The target was an acetyltransferase of the GNAT family.

Target sequence: MTYGVRWAHSDEASSVADLLSAFHREFDAPTPEHAVLTDRVTQLLRQDTTWALVAGKPACALALVTVRTNVWHPGGVALLDELYVAPDRRGQGIGSAMMTELARRVRAEGIGLLEVNVDEPDVDAIRFYERHCFLASEPGSSDRAFYLWQEFCAGRMRP

Starting binder sequence: KDLVAVIDDDDFSMELDADDDGDEYLLVLSFKVDEDDVDFYFEFGFNQAKAIVDDIVDDDDDLEFEAKAKKDDDGNLFIYVYVYVD

Co-folded model of the target and the binder:
């Protein structure tokens, strides 16, 4: 079985949107209309601070990344926003190949930190990220940071 | 069948070959690198190769590791990491 890993450009936004929609459907999460999501992805990928890595033809896997400025890391900080592999393609090293390419690029661009947020019950995802050298605690400590959020969605609307 | 990762920017490739019985695997990673990064990519490549193998097979299998630095005909420097799983 052969697959390609590549950096997607804005003209591939429809394929990225398809994968985001598939990911949300797997968890019964609400998703914008495909045309709306495609337009949002198109605008994001035109910015140099949003990266999409895809695998397969047709695409079966996606890593979506945001790069932000940060006062402690002059080259920036990368956040892995989404990592998805279609269920029938899991266990074949595709996610690990994408993570390897992402980490290579992060280093090559002088980015000082790569982050991901993982739900505590998702022990398989935690194990996956630990294999790729992510840390949940500083060396010598068992203290962990929490991801906390507050929504500002007055009268939320879906376009 | 063999798994082949093709990277769009030529800086990384991955190939995973299994024998017909599925008992033995050869993983090959290739990184195009600058000479100043050779030591980093030996360590990085080993760590990533182990993560890939652990994602595919059980973690108590025998692993044989080899890494080489080579230049192509155009003078580009590559680090190759080989992991044989038995």
């Amino acid at each position: 079985m052969t697959y390609g890993v590549r950096w997607a450009h804005s003209d591939e936004a429809s394929s990225v949107a398809d994968l985001l929609s598939a990911f949300h459907r797997e968890f019964d999460a609400p998703t914008p209309e495909h045309a709306v999501l495609t337009d949002r992805v198109t605008q994001l990928l035109r910015q140099d601070t949003t990266w999409a890595l895809v695998a397969g033809k047709p695409a079966c896997a996606l890593a979506l990344v945001t790069v932000r400025t940060n006062v402690w890391h002059p080259g920036g900080v990368a956040l892995l926003d989404e990592l998805y592999v279609a269920p029938d393609r899991r266990g074949q090293g595709i996610g690990s190949a994408m993570m390897t390419e992402l980490a290579r690029r992060v280093r090559a661009e002088g980015i000082g930190l790569l982050e991901v947020n993982v739900d505590e019950p998702d022990v398989d995802a935690i194990r996956f990220y630990e294999r790729h050298c992510f840390l949940a605690s500083e060396p010598g400590s068992s203290d962990r940071a929490f991801y906390l959020w507050q929504e500002f969605c007055a009268g939320r609307m879906r376009p | 069948k063999d798994l082949v990762a093709v990277i769009d920017d030529d800086d990384f490739s991955m190939e995973l070959d299994a024998d017909d019985d599925g008992d033995e695997y050869l993983l090959v990673l290739s990184f195009k690198v600058d000479e100043d990064d050779v030591d980093f990519y030996f360590e990085f490549g080993f760590n990533q190769a182990k993560a890939i193998v652990d994602d595919i097979v059980d973690d108590d299998d025998d692993l044989e590791f080899e890494a080489k630095a080579k230049k192509d005909d155009d003078g580009n420097l590559f680090i190759y990491v080989y992991v044989y799983v038995d």

All structures and binding outcomes described here were computed, and none was checked by experiment.

The first variant changed binder Ala5 to Leu, Val6 to Thr, Gln48 to Ser and Ile79 to Val, and was a far better predicted binder. In the binder's first strand, Leu5 still lay against target Tyr3, and Thr6 kept the backbone hydrogen bonds to target Tyr3 and Val5. In the binder's helix, Ser48 gave up glutamine's hydrogen bonds to target Thr100 and His132 but still touched Thr100. Nearby, binder Ala51 gained a backbone hydrogen bond to target Ser96, and binder Ile52 reached target Ala97. Val79 made no lasting contact. A smaller residue at 48 may have let the helix settle, though no substitution was tested alone. This variant became the incumbent, the design on which further changes were made.

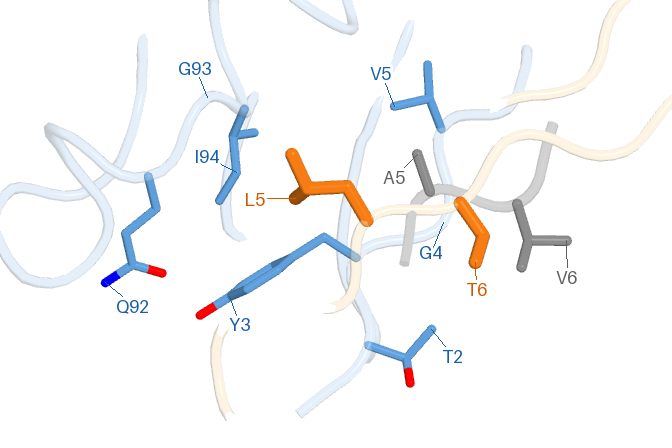
Val6 to Thr and Ala5 to Leu near target Tyr3, Val5 and Ile94, with old side chains gray, new ones orange and target residues blue. Here and below, any dashes link polar atoms that lie close in one sampled model; the discussion ignores those that don't recur across predictions.

Changing Val4 to Phe and Ile7 to Leu sharply decreased predicted affinity. Val4 had paired its backbone with target Tyr3, while Ile7 had rested on target Val5 and Glu101. The variant could not be placed reliably on the target. Both substitutions removed beta-branched residues, which favor strands, so the pairing may have suffered.

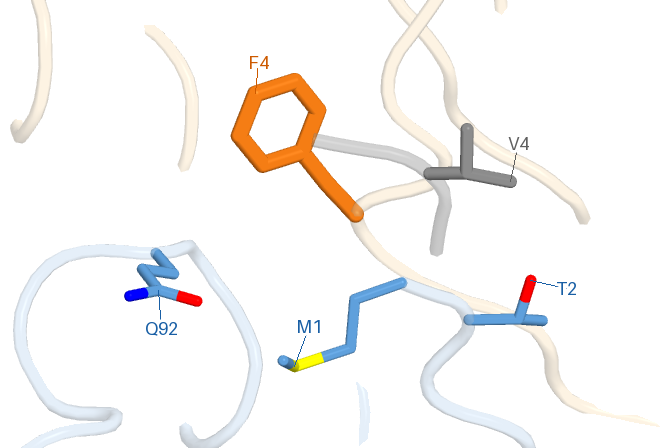
Val4 to Phe, with target Met1, Thr2 and Gln92.

Asp11 to Asn with Ala51 to Ser was predicted to be very damaging. Loop residue Asp11 had only grazed target Arg104, whereas Ala51 had sat against target His132 and bonded to Ser96. No dependable complex emerged. Either losing a negative charge near arginine or adding a hydroxyl at a close helix contact could have been responsible.

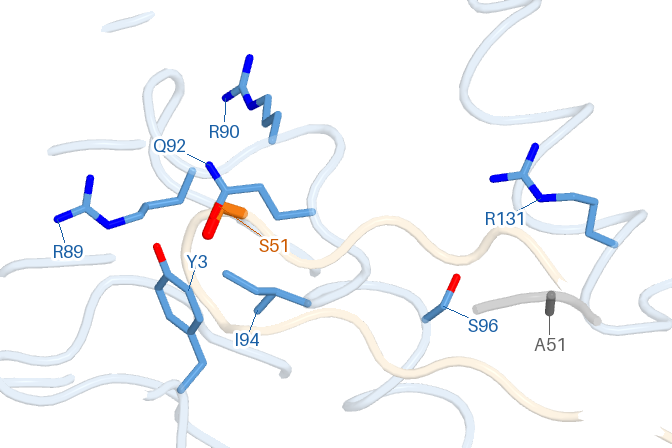
Ala51 to Ser, with target residues including Ile94, Ser96 and Arg131.

Together, Lys1 to Leu, Thr6 to Glu, Ile7 to Val and Ser48 to Gln made a much poorer predicted binder. Leu1 picked up target Met1, but Glu6 lost the backbone bond to target Tyr3, and the shorter Val7 no longer reached target Val5. Gln48 recovered its hydrogen bonds to target Thr100 and His132, while the contacts of binder Ala51 with target Ser96 and binder Ile52 with target Ala97 disappeared. That reversal supported the idea that a small residue at 48 suited the helix's fit.

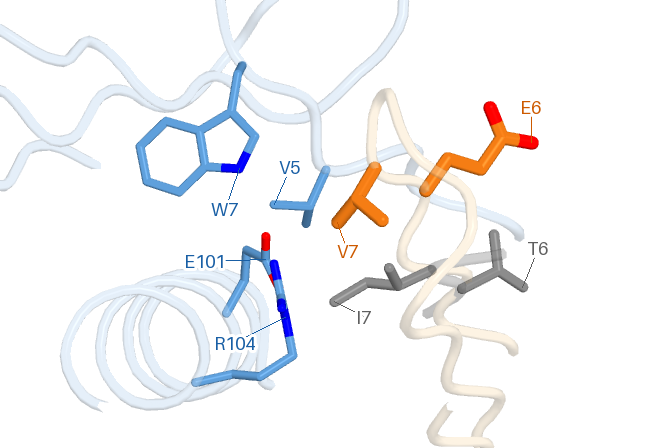
Thr6 to Glu and Ile7 to Val, with target Val5, Trp7, Glu101 and Arg104.

Lys1 to Arg, Thr6 to Val, Ile7 to Val and Ser30 to Val were predicted to diminish binding greatly. Lys1 and Ser30 had lacked stable target contacts, while Thr6 and Ile7 had held the target's strand. The new binding arrangement was uncertain, but shortening Ile7 was again a suspect.

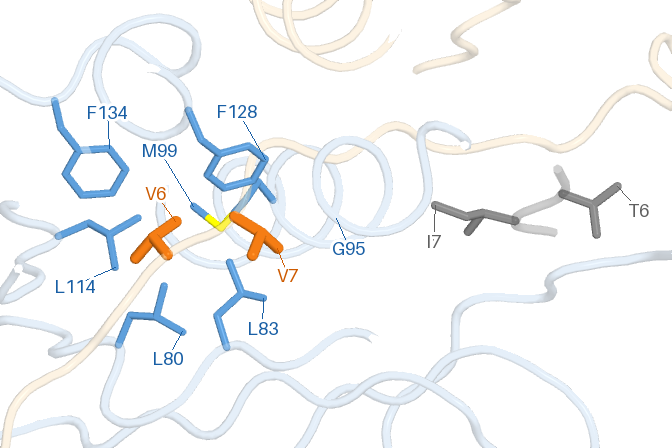
Thr6 to Val and Ile7 to Val, with target residues including Met99, Phe128 and Phe134.

Predicted affinity decreased steeply with Leu5 to Met and Ile7 to Asp. The original side chains had covered target Tyr3, Val5 and Glu101, and the variant found no convincing position. Aspartate would have replaced a hydrophobic contact with a negative charge beside that glutamate, a plausible source of repulsion.

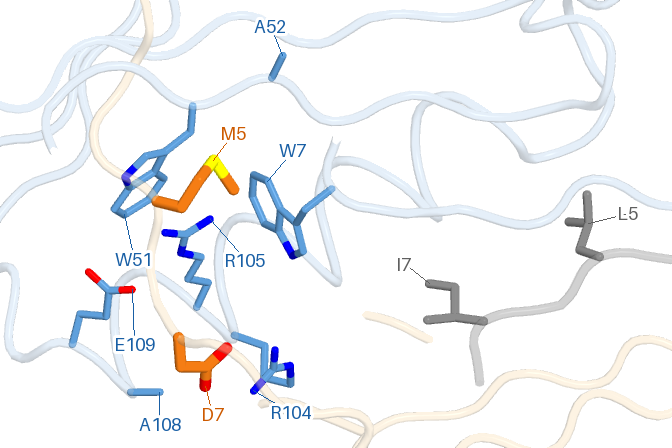
Leu5 to Met and Ile7 to Asp, with target residues including Trp7, Arg104 and Arg105.

A variant combining Leu5 to Asn, Ala51 to Val, Ile52 to Leu and Asp54 to Tyr was a far poorer predicted binder. These positions had met target Tyr3, His132, Ser96 with Ala97, and Arg131, respectively. With no trustworthy complex, the cause stayed open: asparagine made a hydrophobic site polar, valine added bulk, and tyrosine removed an acid beside arginine.

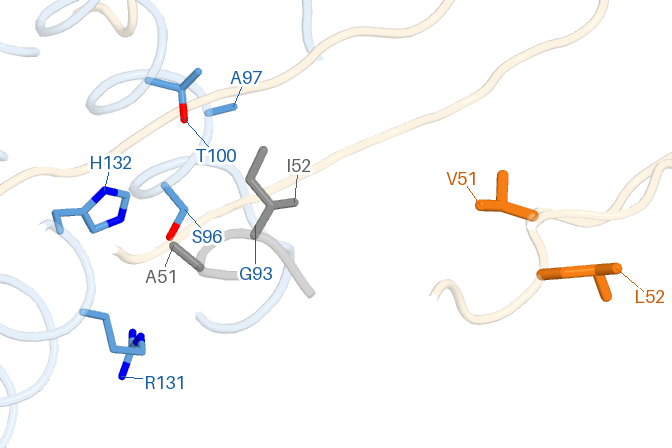
Ile52 to Leu and Ala51 to Val, with target Ser96, Ala97, Arg131 and His132.

Phe44 to Trp and Ser48 to Arg were predicted to be very harmful. Both helix positions had touched target Thr100, with Phe44 also covering target Ala103 and Arg104. The variant did not dock convincingly, perhaps because larger side chains on successive turns crowded the target helix.

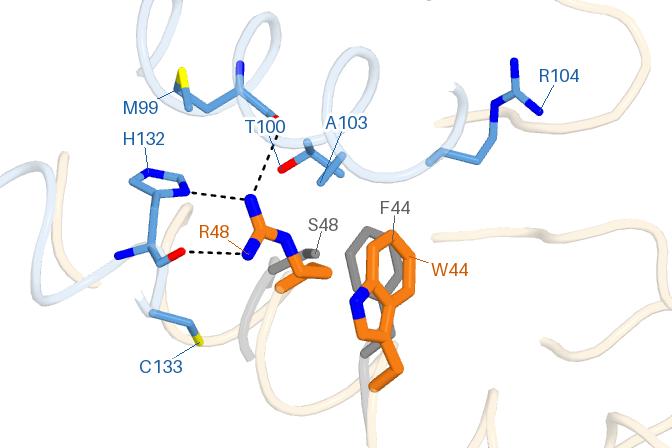
Phe44 to Trp and Ser48 to Arg, with target Thr100, Ala103, Arg104 and His132.

With Val4 to Leu, Met14 to Leu, Ile56 to Val and Ala69 to Glu, predicted affinity decreased markedly. Val4 had paired with target Tyr3, Met14 had touched target Ala97, and Ile56 had leaned on the target loop at Gln92 and Gly93. Ala69 had no regular partner. The interface substitutions were chemically mild, yet no reliable placement remained, and none could be singled out.

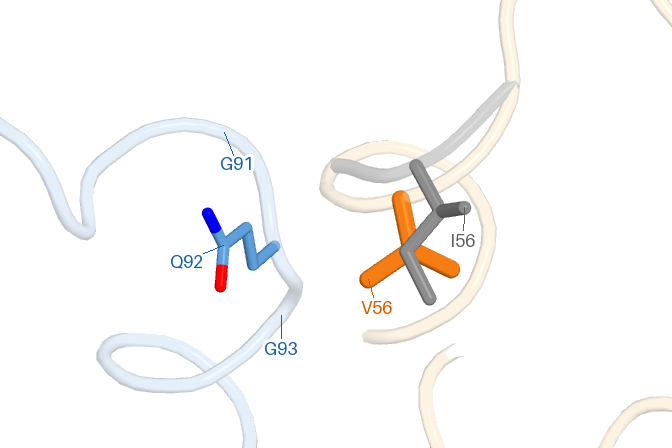
Ile56 to Val, with target Gly91, Gln92 and Gly93.

Asp9 to Val and Leu29 to Met were predicted to boost binding greatly. Asp9, in the first strand, had held its negative charge close to target Glu101. Valine packed against that glutamate instead, while Met29, in the third strand, only brushed target Thr100. Target Ala97 gained contact with binder Ile7 and largely lost it with binder Met14. Relief of charge repulsion seemed the likeliest explanation, although the substitutions were not separated. Both entered the new incumbent.

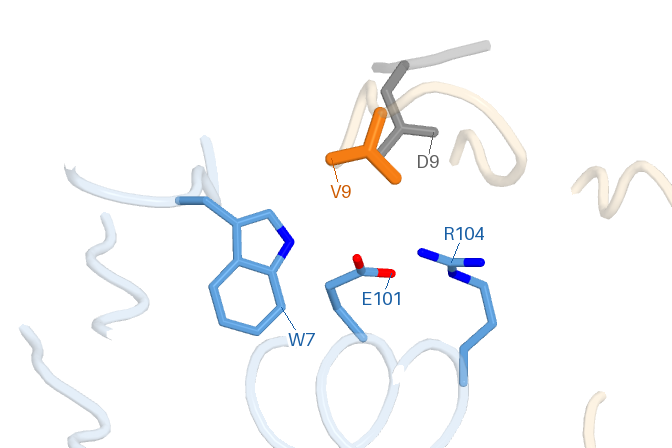
Asp9 to Val, with target Trp7, Glu101 and Arg104.

Changing Leu3 to Tyr and Met29 to Leu gave a much poorer predicted binder. Leu3 had nestled against target Tyr3 and Gln92, and the variant's position was unresolved. Since earlier designs had docked with Leu29, the bulky ring at binder position 3 was the stronger suspect.

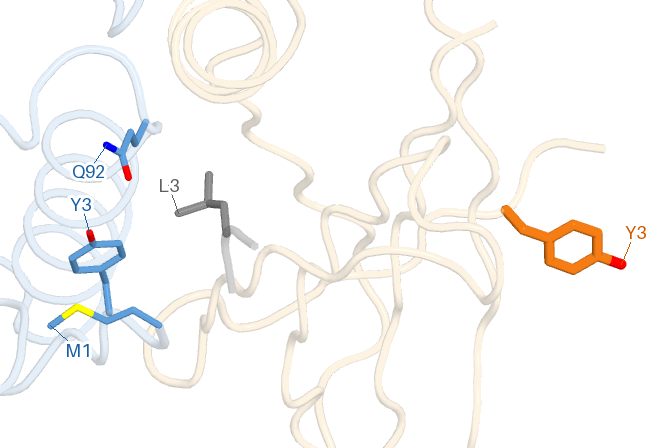
Binder Leu3 to Tyr, with target Met1, Tyr3 and Gln92.

The pair Asp11 to Gln and Asp55 to Gln was predicted to be severely damaging. Asp11 had been marginal, but Asp55 in the helix had touched target Gly93, hydrogen-bonded to target Ser96 and formed a salt bridge with target Arg131. No credible complex was obtained. Neutral glutamine could not have kept that bridge, although both variants that neutralized Asp11 had fared badly, so it may also have mattered.

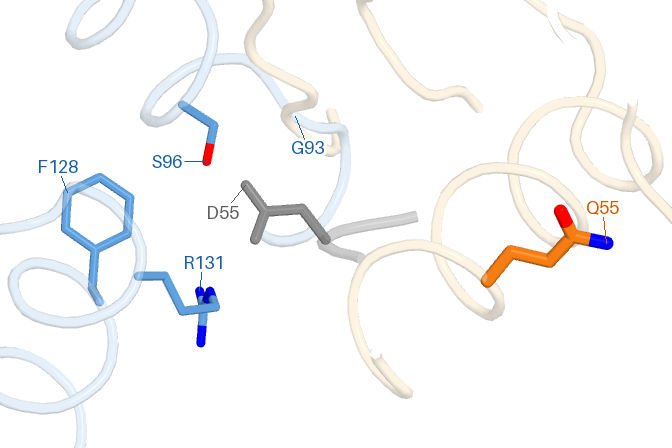
Asp55 to Gln, with target Gly93, Ser96, Phe128 and Arg131.

Met14 to Arg with Tyr41 to Leu greatly decreased predicted affinity. Met14 had lightly contacted target Ala97, and Tyr41 had skimmed target Arg104 and Arg107. Such faint contacts hardly explained why the variant lacked a clear binding position, though partly burying a new charge at 14 could have been costly.

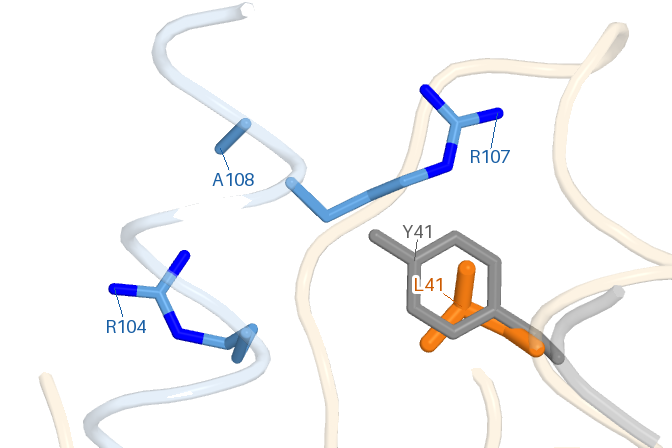
Tyr41 to Leu, with target Arg104, Arg107 and Ala108.

Thr6 to Val, Val53 to Phe, Asp62 to Glu and Phe65 to Ile were together predicted to be highly harmful. Only Thr6 had engaged the target steadily, through backbone bonds that valine had also made in the starting design. The absence of a dependable complex might therefore have reflected disturbed packing within the binder.

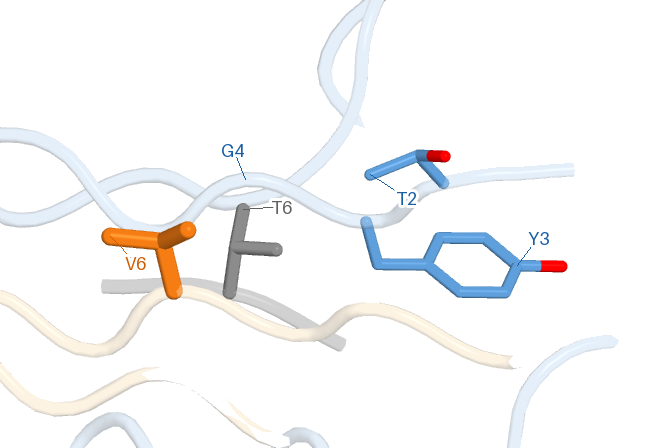
Thr6 to Val, with target Thr2, Tyr3 and Gly4.

Asp10 to Pro and Lys71 to Phe were predicted to be advantageous. Neither position, one in a loop and one in the fourth strand, consistently touched the target before or after. Elsewhere, binder Asp55 gained contact with target Phe128, binder Ile7 left target Ala97, and binder Phe12 left target Thr100 and Glu101. These shifts did not clearly explain the gain, though proline may have stiffened the loop after the first strand. This variant became the incumbent.

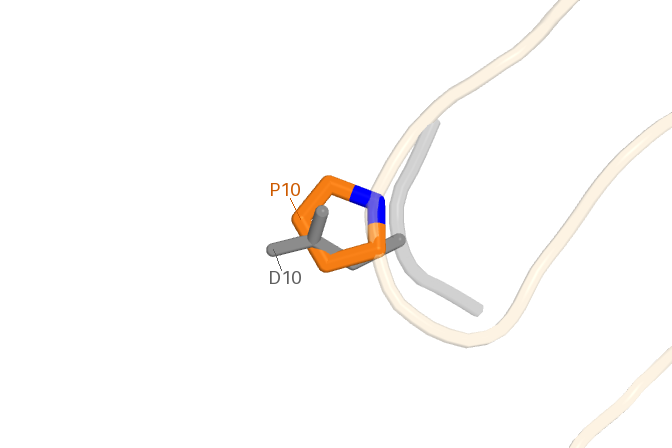
Asp10 to Pro, with no target residue near enough to show.

Lys50 to Leu and Asp54 to Glu produced a far poorer predicted binder. In the helix, position 50 still had no stable target partner, and Glu54 lay against target Arg131 as aspartate had. The contacts left this result unexplained.

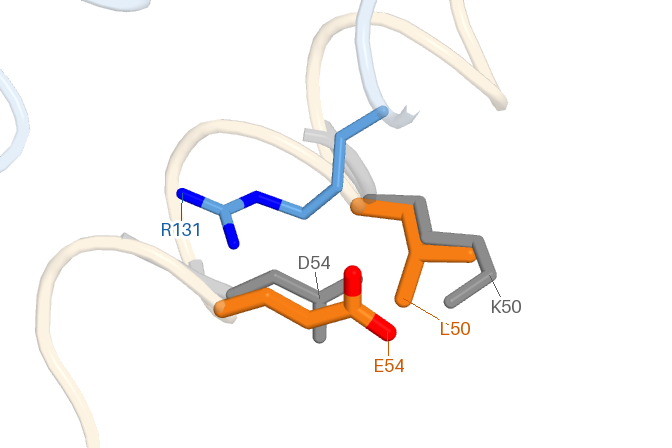
Asp54 to Glu and Lys50 to Leu, with target Arg131.

Phe46 to Glu and Asp62 to Glu were predicted to diminish binding substantially. Neither residue had held a target contact, yet the variant could not be docked with confidence. Replacing an aromatic helix residue with a charge may have weakened the binder's own core.

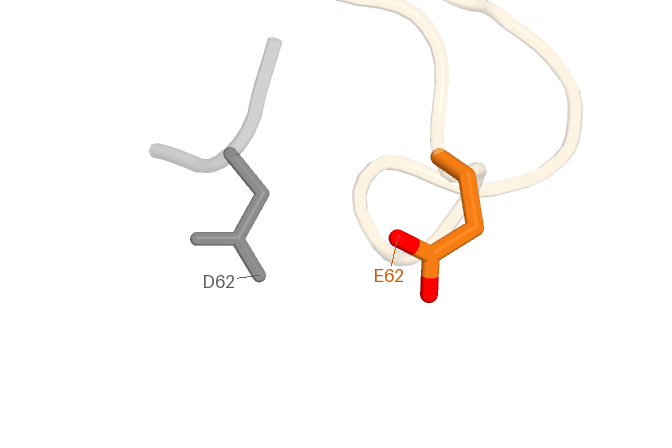
Asp62 to Glu, with no target residue near enough to show.

After Asp2 to Ser and Phe44 to Ala, predicted affinity decreased sharply. Asp2 had bonded to target Met1 through its backbone, which serine could also do, whereas alanine could not cover target Thr100 and Arg104 as Phe44 had. No reliable complex formed. Alongside the tryptophan variant, this suggested that phenylalanine was a good size for the site, though neither substitution was isolated.

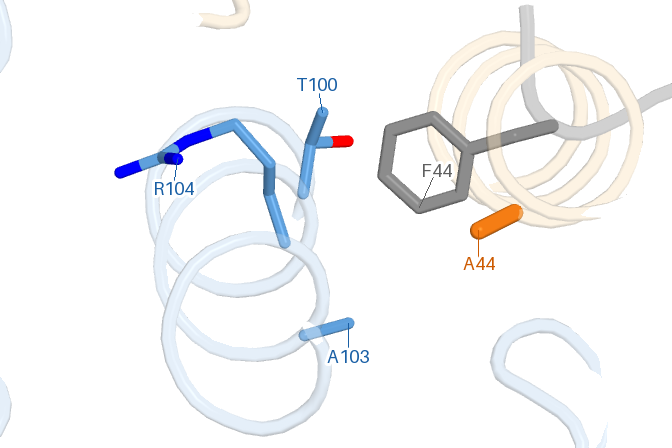
Phe44 to Ala, with target Thr100, Ala103 and Arg104.

The best design overall carried Ala5 to Leu, Val6 to Thr, Asp9 to Val, Asp10 to Pro, Leu29 to Met, Gln48 to Ser, Lys71 to Phe and Ile79 to Val. It was a far better predicted binder than the start, with a confidently modelled interface.

Final binder sequence: KDLVLTIDVPDFSMELDADDDGDEYLLVMSFKVDEDDVDFYFEFGFNSAKAIVDDIVDDDDDLEFEAKAKFDDDGNLFVYVYVYVD

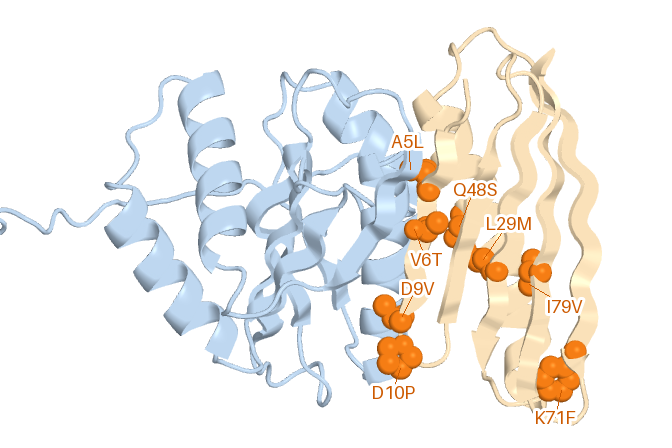
The whole final complex, with the target pale blue, the binder pale orange and side chains that differ from the start as orange spheres.

The predictions favored a binder that gripped this target with both a strand and a helix. Along the strand and its leading loop, binder positions 2, 4 and 6 supplied backbone bonds to target Met1, Tyr3 and Val5. Hydrophobic binder Leu3, Leu5 and Ile7 covered the surface around target Tyr3 and Val5, and uncharged binder Val9 sat beside target Glu101.

Along the binder helix, the favored pattern was aromatic Phe44 against target Thr100 and Arg104, small residues at 48 and 51, and hydrophobic Ile52 and Ile56 against target Ser96, Ala97 and the preceding loop. Acidic binder Asp37 and Asp55 paired with target Arg107 and Arg131. The predictions disfavored variants that put acids near target Glu101, replaced binder Ile7 or Phe44, enlarged the small helix residues, neutralized binder Asp55 or risked disturbing the binder's core. Because substitutions always came in groups, each of these preferences remained an inference.